# Nanobody mutants against ATP synthase subunit delta

The target was ATP synthase subunit delta from Cytophagales.

Target sequence: MSELRVASRYAKSLIELAEEKGVLEQVHEDMKLFTSVVSQNRGFQMLLRNPIVKSDKKLAVINGVFKGKVNEMTLAFYNIVARKNRESLLEFIATEFEKQYNLKKGIQRASITSAAPLSAALRQQIGEKLANETGKTIQLEEMIDPSLIGGFVLKVGDKQIDSSVKYSLRKLKNNFKDNSYINKL

Starting nanobody, numbered sequentially along the chain: QVQLVETGGGLVQPGGSLRLSCAASGFTFSHYGAGWARQVPGKGLEWVSYINVLDNIDYQDSVKGRFTISRDNAKSTVYLQMNSLKPEDTAVYYCATSHHDPRRGGRVNSWGQGTQVTVSS

In silico complex, binder last:
Amino acid sequence: MSELRVASRYAKSLIELAEEKGVLEQVHEDMKLFTSVVSQNRGFQMLLRNPIVKSDKKLAVINGVFKGKVNEMTLAFYNIVARKNRESLLEFIATEFEKQYNLKKGIQRASITSAAPLSAALRQQIGEKLANETGKTIQLEEMIDPSLIGGFVLKVGDKQIDSSVKYSLRKLKNNFKDNSYINKL
Amino acid sequence: QVQLVETGGGLVQPGGSLRLSCAASGFTFSHYGAGWARQVPGKGLEWVSYINVLDNIDYQDSVKGRFTISRDNAKSTVYLQMNSLKPEDTAVYYCATSHHDPRRGGRVNSWGQGTQVTVSS
Repeated sequence: MSELRVASRYAKSLIELAEEKGVLEQVHEDMKLFTSVVSQNRGFQMLLRNPIVKSDKKLAVINGVFKGKVNEMTLAFYNIVARKNRESLLEFIATEFEKQYNLKKGIQRASITSAAPLSAALRQQIGEKLANETGKTIQLEEMIDPSLIGGFVLKVGDKQIDSSVKYSLRKLKNNFKDNSYINKL
Repeated sequence: QVQLVETGGGLVQPGGSLRLSCAASGFTFSHYGAGWARQVPGKGLEWVSYINVLDNIDYQDSVKGRFTISRDNAKSTVYLQMNSLKPEDTAVYYCATSHHDPRRGGRVNSWGQGTQVTVSS
């Protein structure tokens, strides 16, 4: 609980400063990159959590990975966190940043699971329908599950679904059960 | 607007080579991992190769030693060099980008529209 509260405060402070300096979108992409590196590189995650390795060494690795790939404010932020010996929180800070960013921007995350990639036209249609039903900007991500027999599974955020949203999702799902559409995937 | 465009597909004889390219636009390409999946007739979609944001590379066992993935961040492009092609490599090849490794259940941020590769006598 206290670690989540600390991570939330760091994320809030970084969002406010980045917005003030006109680099919010760049810093947002940098936080996504951090999550990607940690999720795809176990050695890096273990290094950040290792209490025996000194913060200076962890910071040297952080700089080696991210210098030239992220905004200078993002790098400075990593230095501030590491100087407080809180580099193990960086993953949670990145997660909190995304949550607070989406809330600030009125962004609703949604995912669709299908047997094959969706056409660009269908992705746009799904995105527009979800935006109309939620009143939010939609961030649509795709997952592939080859075991799906037909159709797709649509998940919208943390289940913030009212009757009108559920109704629209069911209508959209029914429109996808056409065999010709599935074969085009 | 996020866009991925594959090129370089075509008809080739067994033992031949093709080089696929995927040009990305509308986002900071270097912050994403990139990869190739293929829709094999009768087998559904399968992942072929992935290169993450730290340039670590993974290949499906059936293409190791024959296919090489690479990326050029300055050109926002990912490539797939396909050598020693076999009839079973016949598929529609899709480019994809992600913040997570999609071969481990990660989400895909963007898909291309696909390019046909046909390996036939």

All structures and changes in binding described here were computed, not measured.

## N52->L/D55->G/R107->L

In the binder's CDR2, N52 rested against target Q40 and D55 made no lasting contact. In CDR3, R107 lay on target M143 and formed a salt bridge with E141, close to the like-charged R109. When the three mutations were modeled, the complex was strongly destabilized. No reliable pose emerged to show why, and the starting sequence remained the working design.

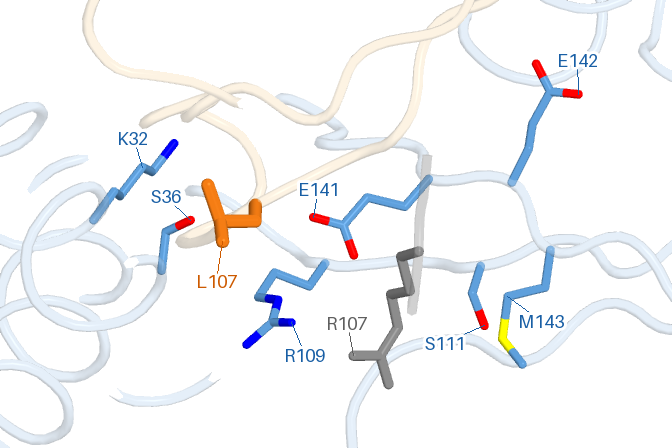
R107->L overlaid on the earlier pose near target R109, E141 and M143, with the old side chain gray, the new one orange and target residues blue. These views use one predicted model apiece and draw its polar contacts as dashes; the text goes by what most predictions agree on, which may be fewer bonds.

## Y32->N/Y50->R/L54->V

The binder's Y32, in CDR1, had no steady partner. In CDR2, Y50 hydrogen-bonded to target Q40, and L54 leaned on target V37 and N41. Relative to the working design, this mutant was predicted to bind far worse. It could not be placed with confidence; shortening the leucine may have cost hydrophobic contact.

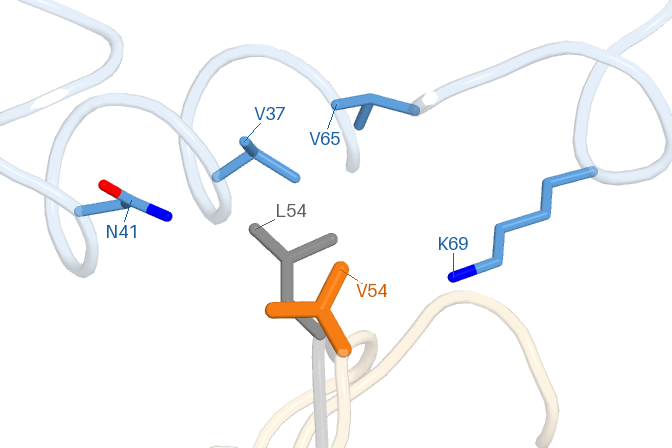
L54->V overlaid on the earlier pose, with target V37, N41 and V65.

## Y50->F/L54->F

These mutations removed the hydroxyl from Y50, the partner of target Q40, and put a ring in place of the leucine against target V37. Per the model, binding moved sharply downward. With no dependable pose, a lost hydrogen bond and a poorly fitting ring were both plausible causes.

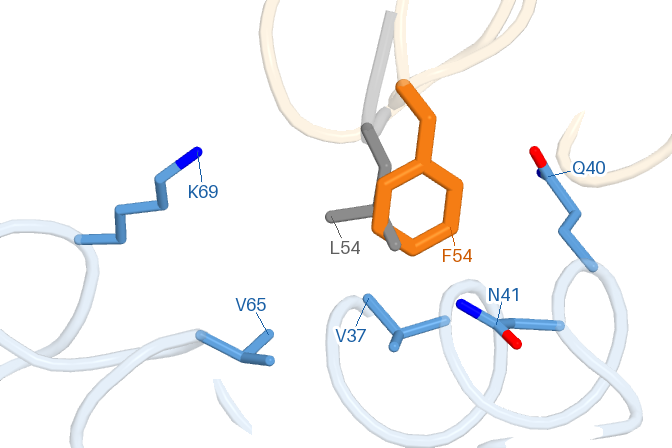
L54->F with target V37, Q40, N41 and V65.

## Y32->F/Y50->R

Binder Y32, lacking a regular contact, lost its hydroxyl, while Y50, against target Q40, became a flexible cation. This binder was expected to hold the target far less avidly than the working design. Its pose was uncertain. All three mutants replacing Y50 had fared badly, though none changed it alone.

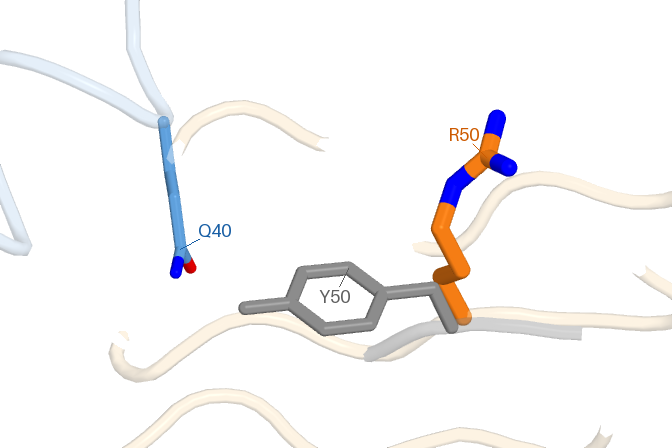
Y50->R beside target Q40.

## Y32->F/R107->S

The same CDR1 mutation was paired with serine in place of the arginine that touched target E141 and M143. In the model, the complex was destabilized. No clear pose resulted, but serine would probably preserve neither the salt bridge nor the packing on methionine.

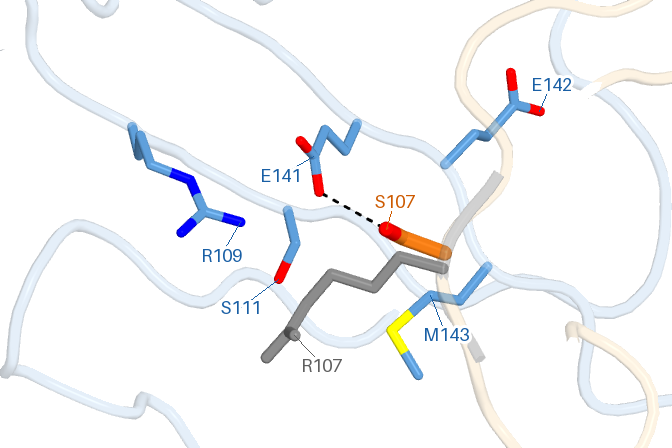
R107->S with target R109, E141 and M143.

## H100->S/V108->R

In CDR3, H100 hydrogen-bonded to target S39, and V108 paired backbone to backbone with target E142. This mutant was predicted to bind worse than the working design. It too lacked a trustworthy pose, leaving the cause unresolved and the starting sequence in place.

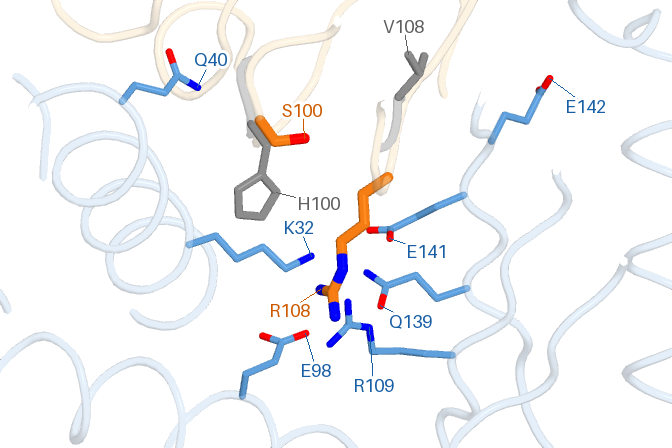
V108->R and H100->S overlaid on the earlier pose, with target Q40, R109, E141 and E142.

## N52->L/V108->Y

Binder N52 sat against target Q40, and V108 held the main-chain bond to target E142. Predicted binding moved sharply upward, and this became the working design.

L52 and Y108 kept those same contacts. Elsewhere, binder H31 gained a hydrogen bond to the backbone of target E29 and V53 settled against Q40, while Y50 lost its bond to Q40 and L54 its contact with N41. A small reseating of the loops may have helped, but neither mutation could be credited alone.

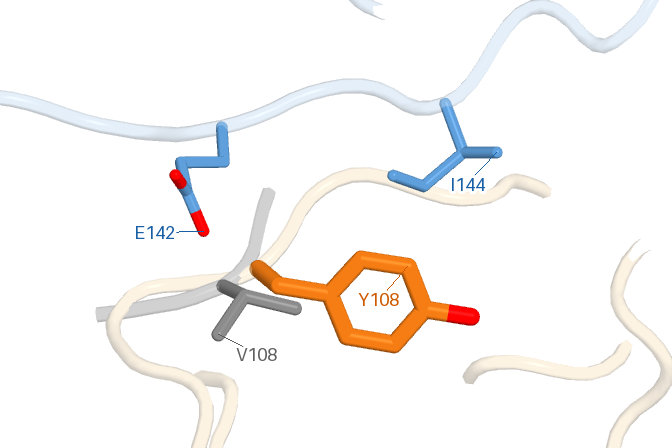
V108->Y with target E142 and I144.

## D55->G/H99->L/R107->L

Binder D55 still had no steady partner. H99, in CDR3, touched target K32 and hydrogen-bonded to S36 and, through its backbone, Q40; R107 still met E141 and M143. The mutant was expected to bind more avidly than the working design, and replaced it.

L99 gave up the S36 bond but lay against K32 and T35, keeping the backbone link. L107 retained only M143. Leucine plausibly suited these partly nonpolar surfaces, and losing the salt bridge may have been offset by removing a charge near target R109. D55->G and R107->L had both appeared in the first mutant, so their company evidently mattered.

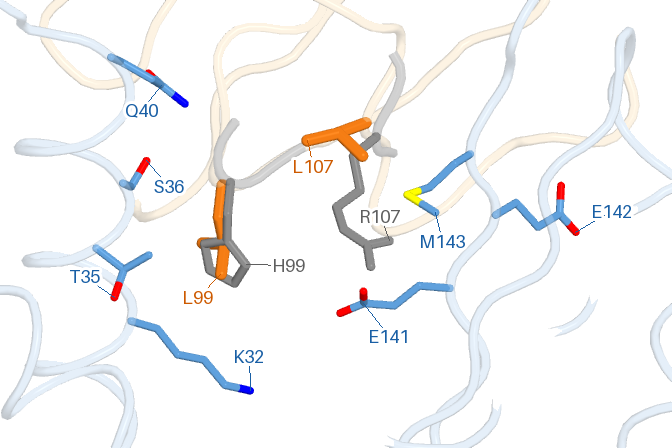
H99->L and R107->L with target K32, T35, S36, E141 and M143.

## L99->K/Y108->F

Binder L99 lay on target K32 and T35, and Y108 bonded through its backbone to target E142. When the pair was modeled, the complex was destabilized. F108 preserved that bond, whereas K99 left K32 and T35 for S36. Repulsion between the two lysines was a reasonable suspect, although the lost hydroxyl could also have contributed.

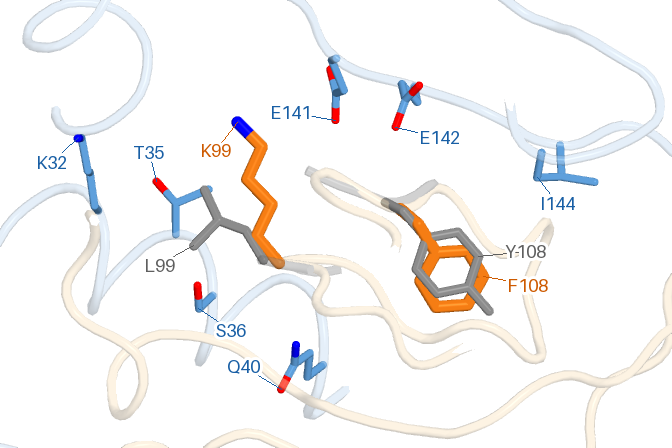
L99->K and Y108->F with target K32, T35, S36 and E142.

## Y32->F/G106->A

Binder Y32 now brushed target K32 and S36, and G106 in CDR3 grazed target E142 and M143. Relative to the working design, the mutant was predicted to bind far worse. It had no reliable pose, and such faint contacts explained little. The loop may have needed glycine's backbone freedom, but Y32->F had also accompanied a loss each time it appeared.

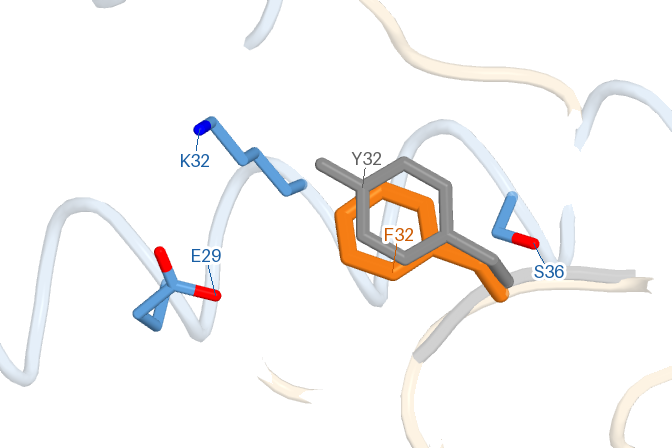
Y32->F overlaid on the earlier pose, with target E29, K32 and S36.

## L54->F/Y108->V

Binder L54 rested on target V37, and Y108, paired with target E142, reverted to valine. Per the model, binding fell steeply. No convincing pose was found. Since this was the second large loss involving F54, an ill-fitting ring beside V37 seemed the likelier cause.

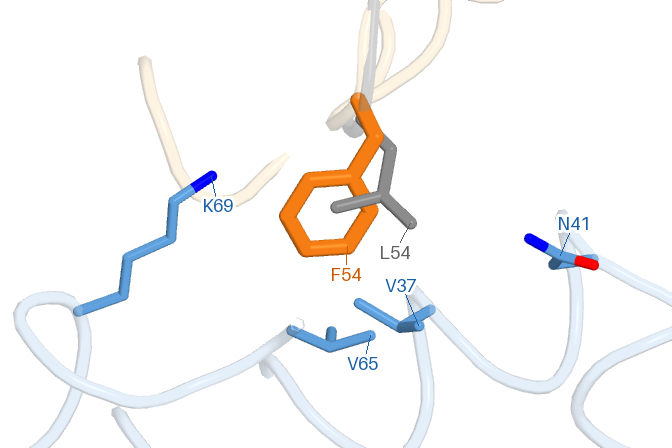
L54->F with target V37, N41 and V65.

## D101->E/Y108->V

The same reversion, at the position paired with target E142, came with a longer acid at CDR3 residue D101, which only skimmed target S39 and Q40. This binder was expected to bind more avidly than the working design, and was carried forward.

E101 remained peripheral and V108 kept the backbone bond, so the contacts did not explain the gain. Valine's acceptability here did strengthen the case against F54.

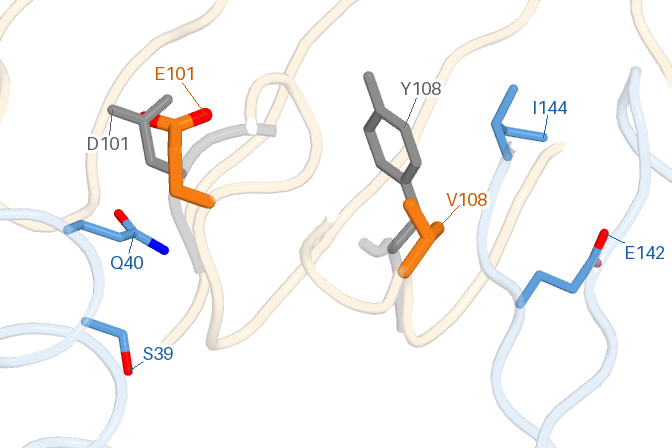
Y108->V and D101->E with target S39, Q40, E142 and I144.

## L52->A/H100->Y/G105->S

Binder L52 touched target Q40, H100 bonded to Q40 through its backbone, and G105 in CDR3 grazed target M143. With these mutations modeled, the complex was stabilized, giving a new working design.

Y100 kept the backbone bond, packed against target E141 and hydrogen-bonded to both R109 and E141. A52 still touched Q40, S105 stayed marginal, and Y50 regained its bond to Q40, while binder Q113 left target A120. Tyrosine's long reach and a hydroxyl that can both donate and accept offered the most visible explanation, though it was not tested alone.

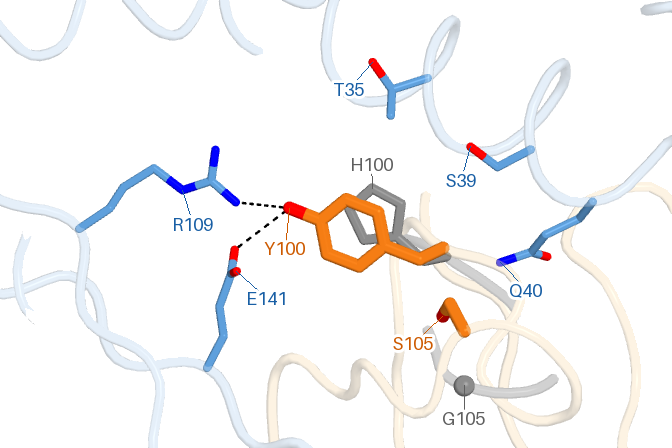
H100->Y and G105->S with target S39, Q40, R109 and E141.

## H31->Y/L99->K/E101->D

In CDR1, H31 hydrogen-bonded to both the side chain and backbone of target E29 and lay against L33. Binder L99 touched target K32, and E101 skimmed S39 and Q40. This mutant was predicted to bind far worse than the working design.

Y31 kept the packing but neither bond to E29. K99 again abandoned K32, and binder Y100 lost its hydrogen bonds to Q40, R109 and E141. D101 barely reached Q40. The damage appeared to spread across both loops.

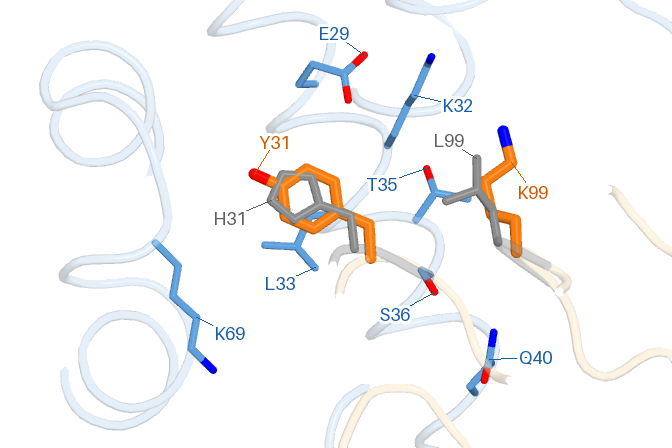
H31->Y and L99->K with target E29, K32, L33, T35 and S36.

## L54->G/G106->A

Binder L54 covered target V37 and N41, while G106 lightly touched target E142, M143 and I144. Computed binding moved far downward. The pose was indeterminate; stripping the leucine would presumably uncover V37, and alanine may have strained CDR3.

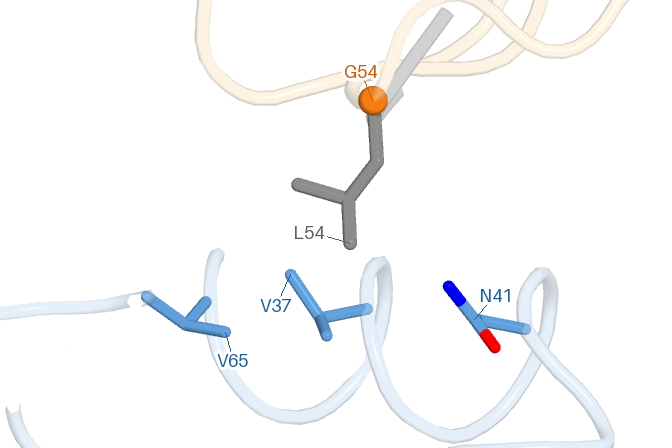
L54->G overlaid on the earlier pose, with target V37, N41 and V65.

## G33->H/Y100->F/G106->Y

G33 in CDR1 grazed target S36 and Q40, binder Y100 bridged target R109 and E141, and G106 lay near target I144. The mutant was expected to bind far less avidly than the working design.

H33 made hydrogen bonds to S36 and S39, and Y106 packed on I144. However, F100, lacking the hydroxyl, left the charged pair for T35, and the backbones of binder residues 53, 98 and 100 all released Q40. Added bulk at the two glycines may have displaced the loops.

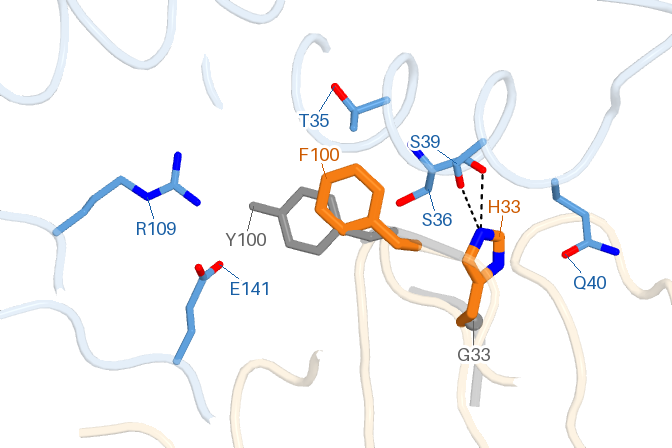
Y100->F and G33->H with target T35, S36, Q40, R109 and E141.

## T28->E/S105->A

T28 in CDR1 hydrogen-bonded to target E29, and binder S105 barely reached target M143. When the pair was modeled, the complex was essentially unaffected, and the working design stayed. E28 scarcely touched E29, binder H31 lost its bond to that residue's backbone, and A105 remained marginal. These particular bonds apparently contributed little.

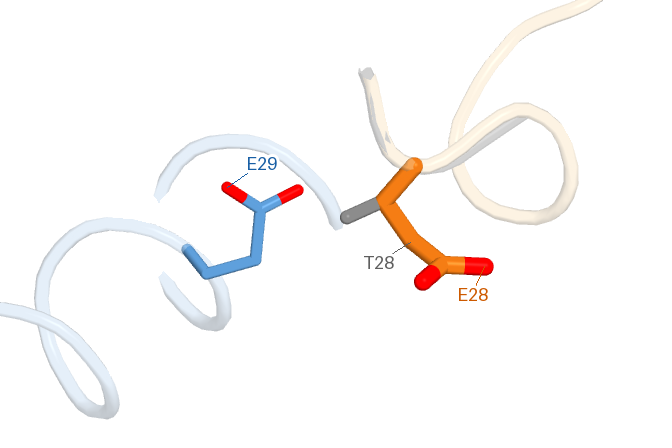
T28->E beside target E29.

## The resulting design and the target's preferences

The best design overall carried N52->A/D55->G/H99->L/H100->Y/D101->E/G105->S/R107->L. It had a confidently modeled interface and was predicted to bind far better than the start.

Final sequence: QVQLVETGGGLVQPGGSLRLSCAASGFTFSHYGAGWARQVPGKGLEWVSYIAVLGNIDYQDSVKGRFTISRDNAKSTVYLQMNSLKPEDTAVYYCATSLYEPRRSGLVNSWGQGTQVTVSS

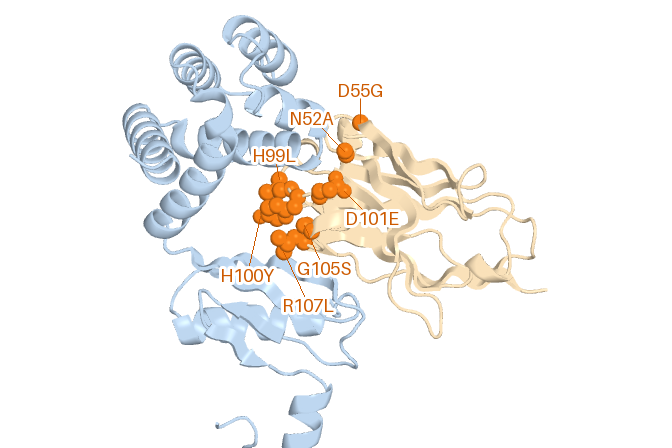
The final complex, with the target pale blue, the binder pale orange and side chains differing from the start as orange spheres.

The predictions favored a binder spanning the target's helix from E29 to Q40 and its strand from E141 to I144. Along the helix, they favored histidine at binder position 31 against E29 and L33, leucine at 99 against K32, and aliphatic V53 and L54 over V37. Target Q40 was a hub, held by Y50 and the backbones of binder residues 53, 98 and 100.

At the strand, they favored tyrosine at 100 bridging R109 and E141, leucine at 107 on M143, and a backbone bond from 108 to E142, which valine or an aromatic residue could supply. The binder's framework residues L45, Y94 and W111, never varied, provided hydrophobic cover around target P117 and I144.

The predictions disfavored lysine at binder position 99, smaller or aromatic residues at 54, replacements of Y32 or Y50, and side chains at G106. Because mutations always came in groups, each of these preferences remained an inference.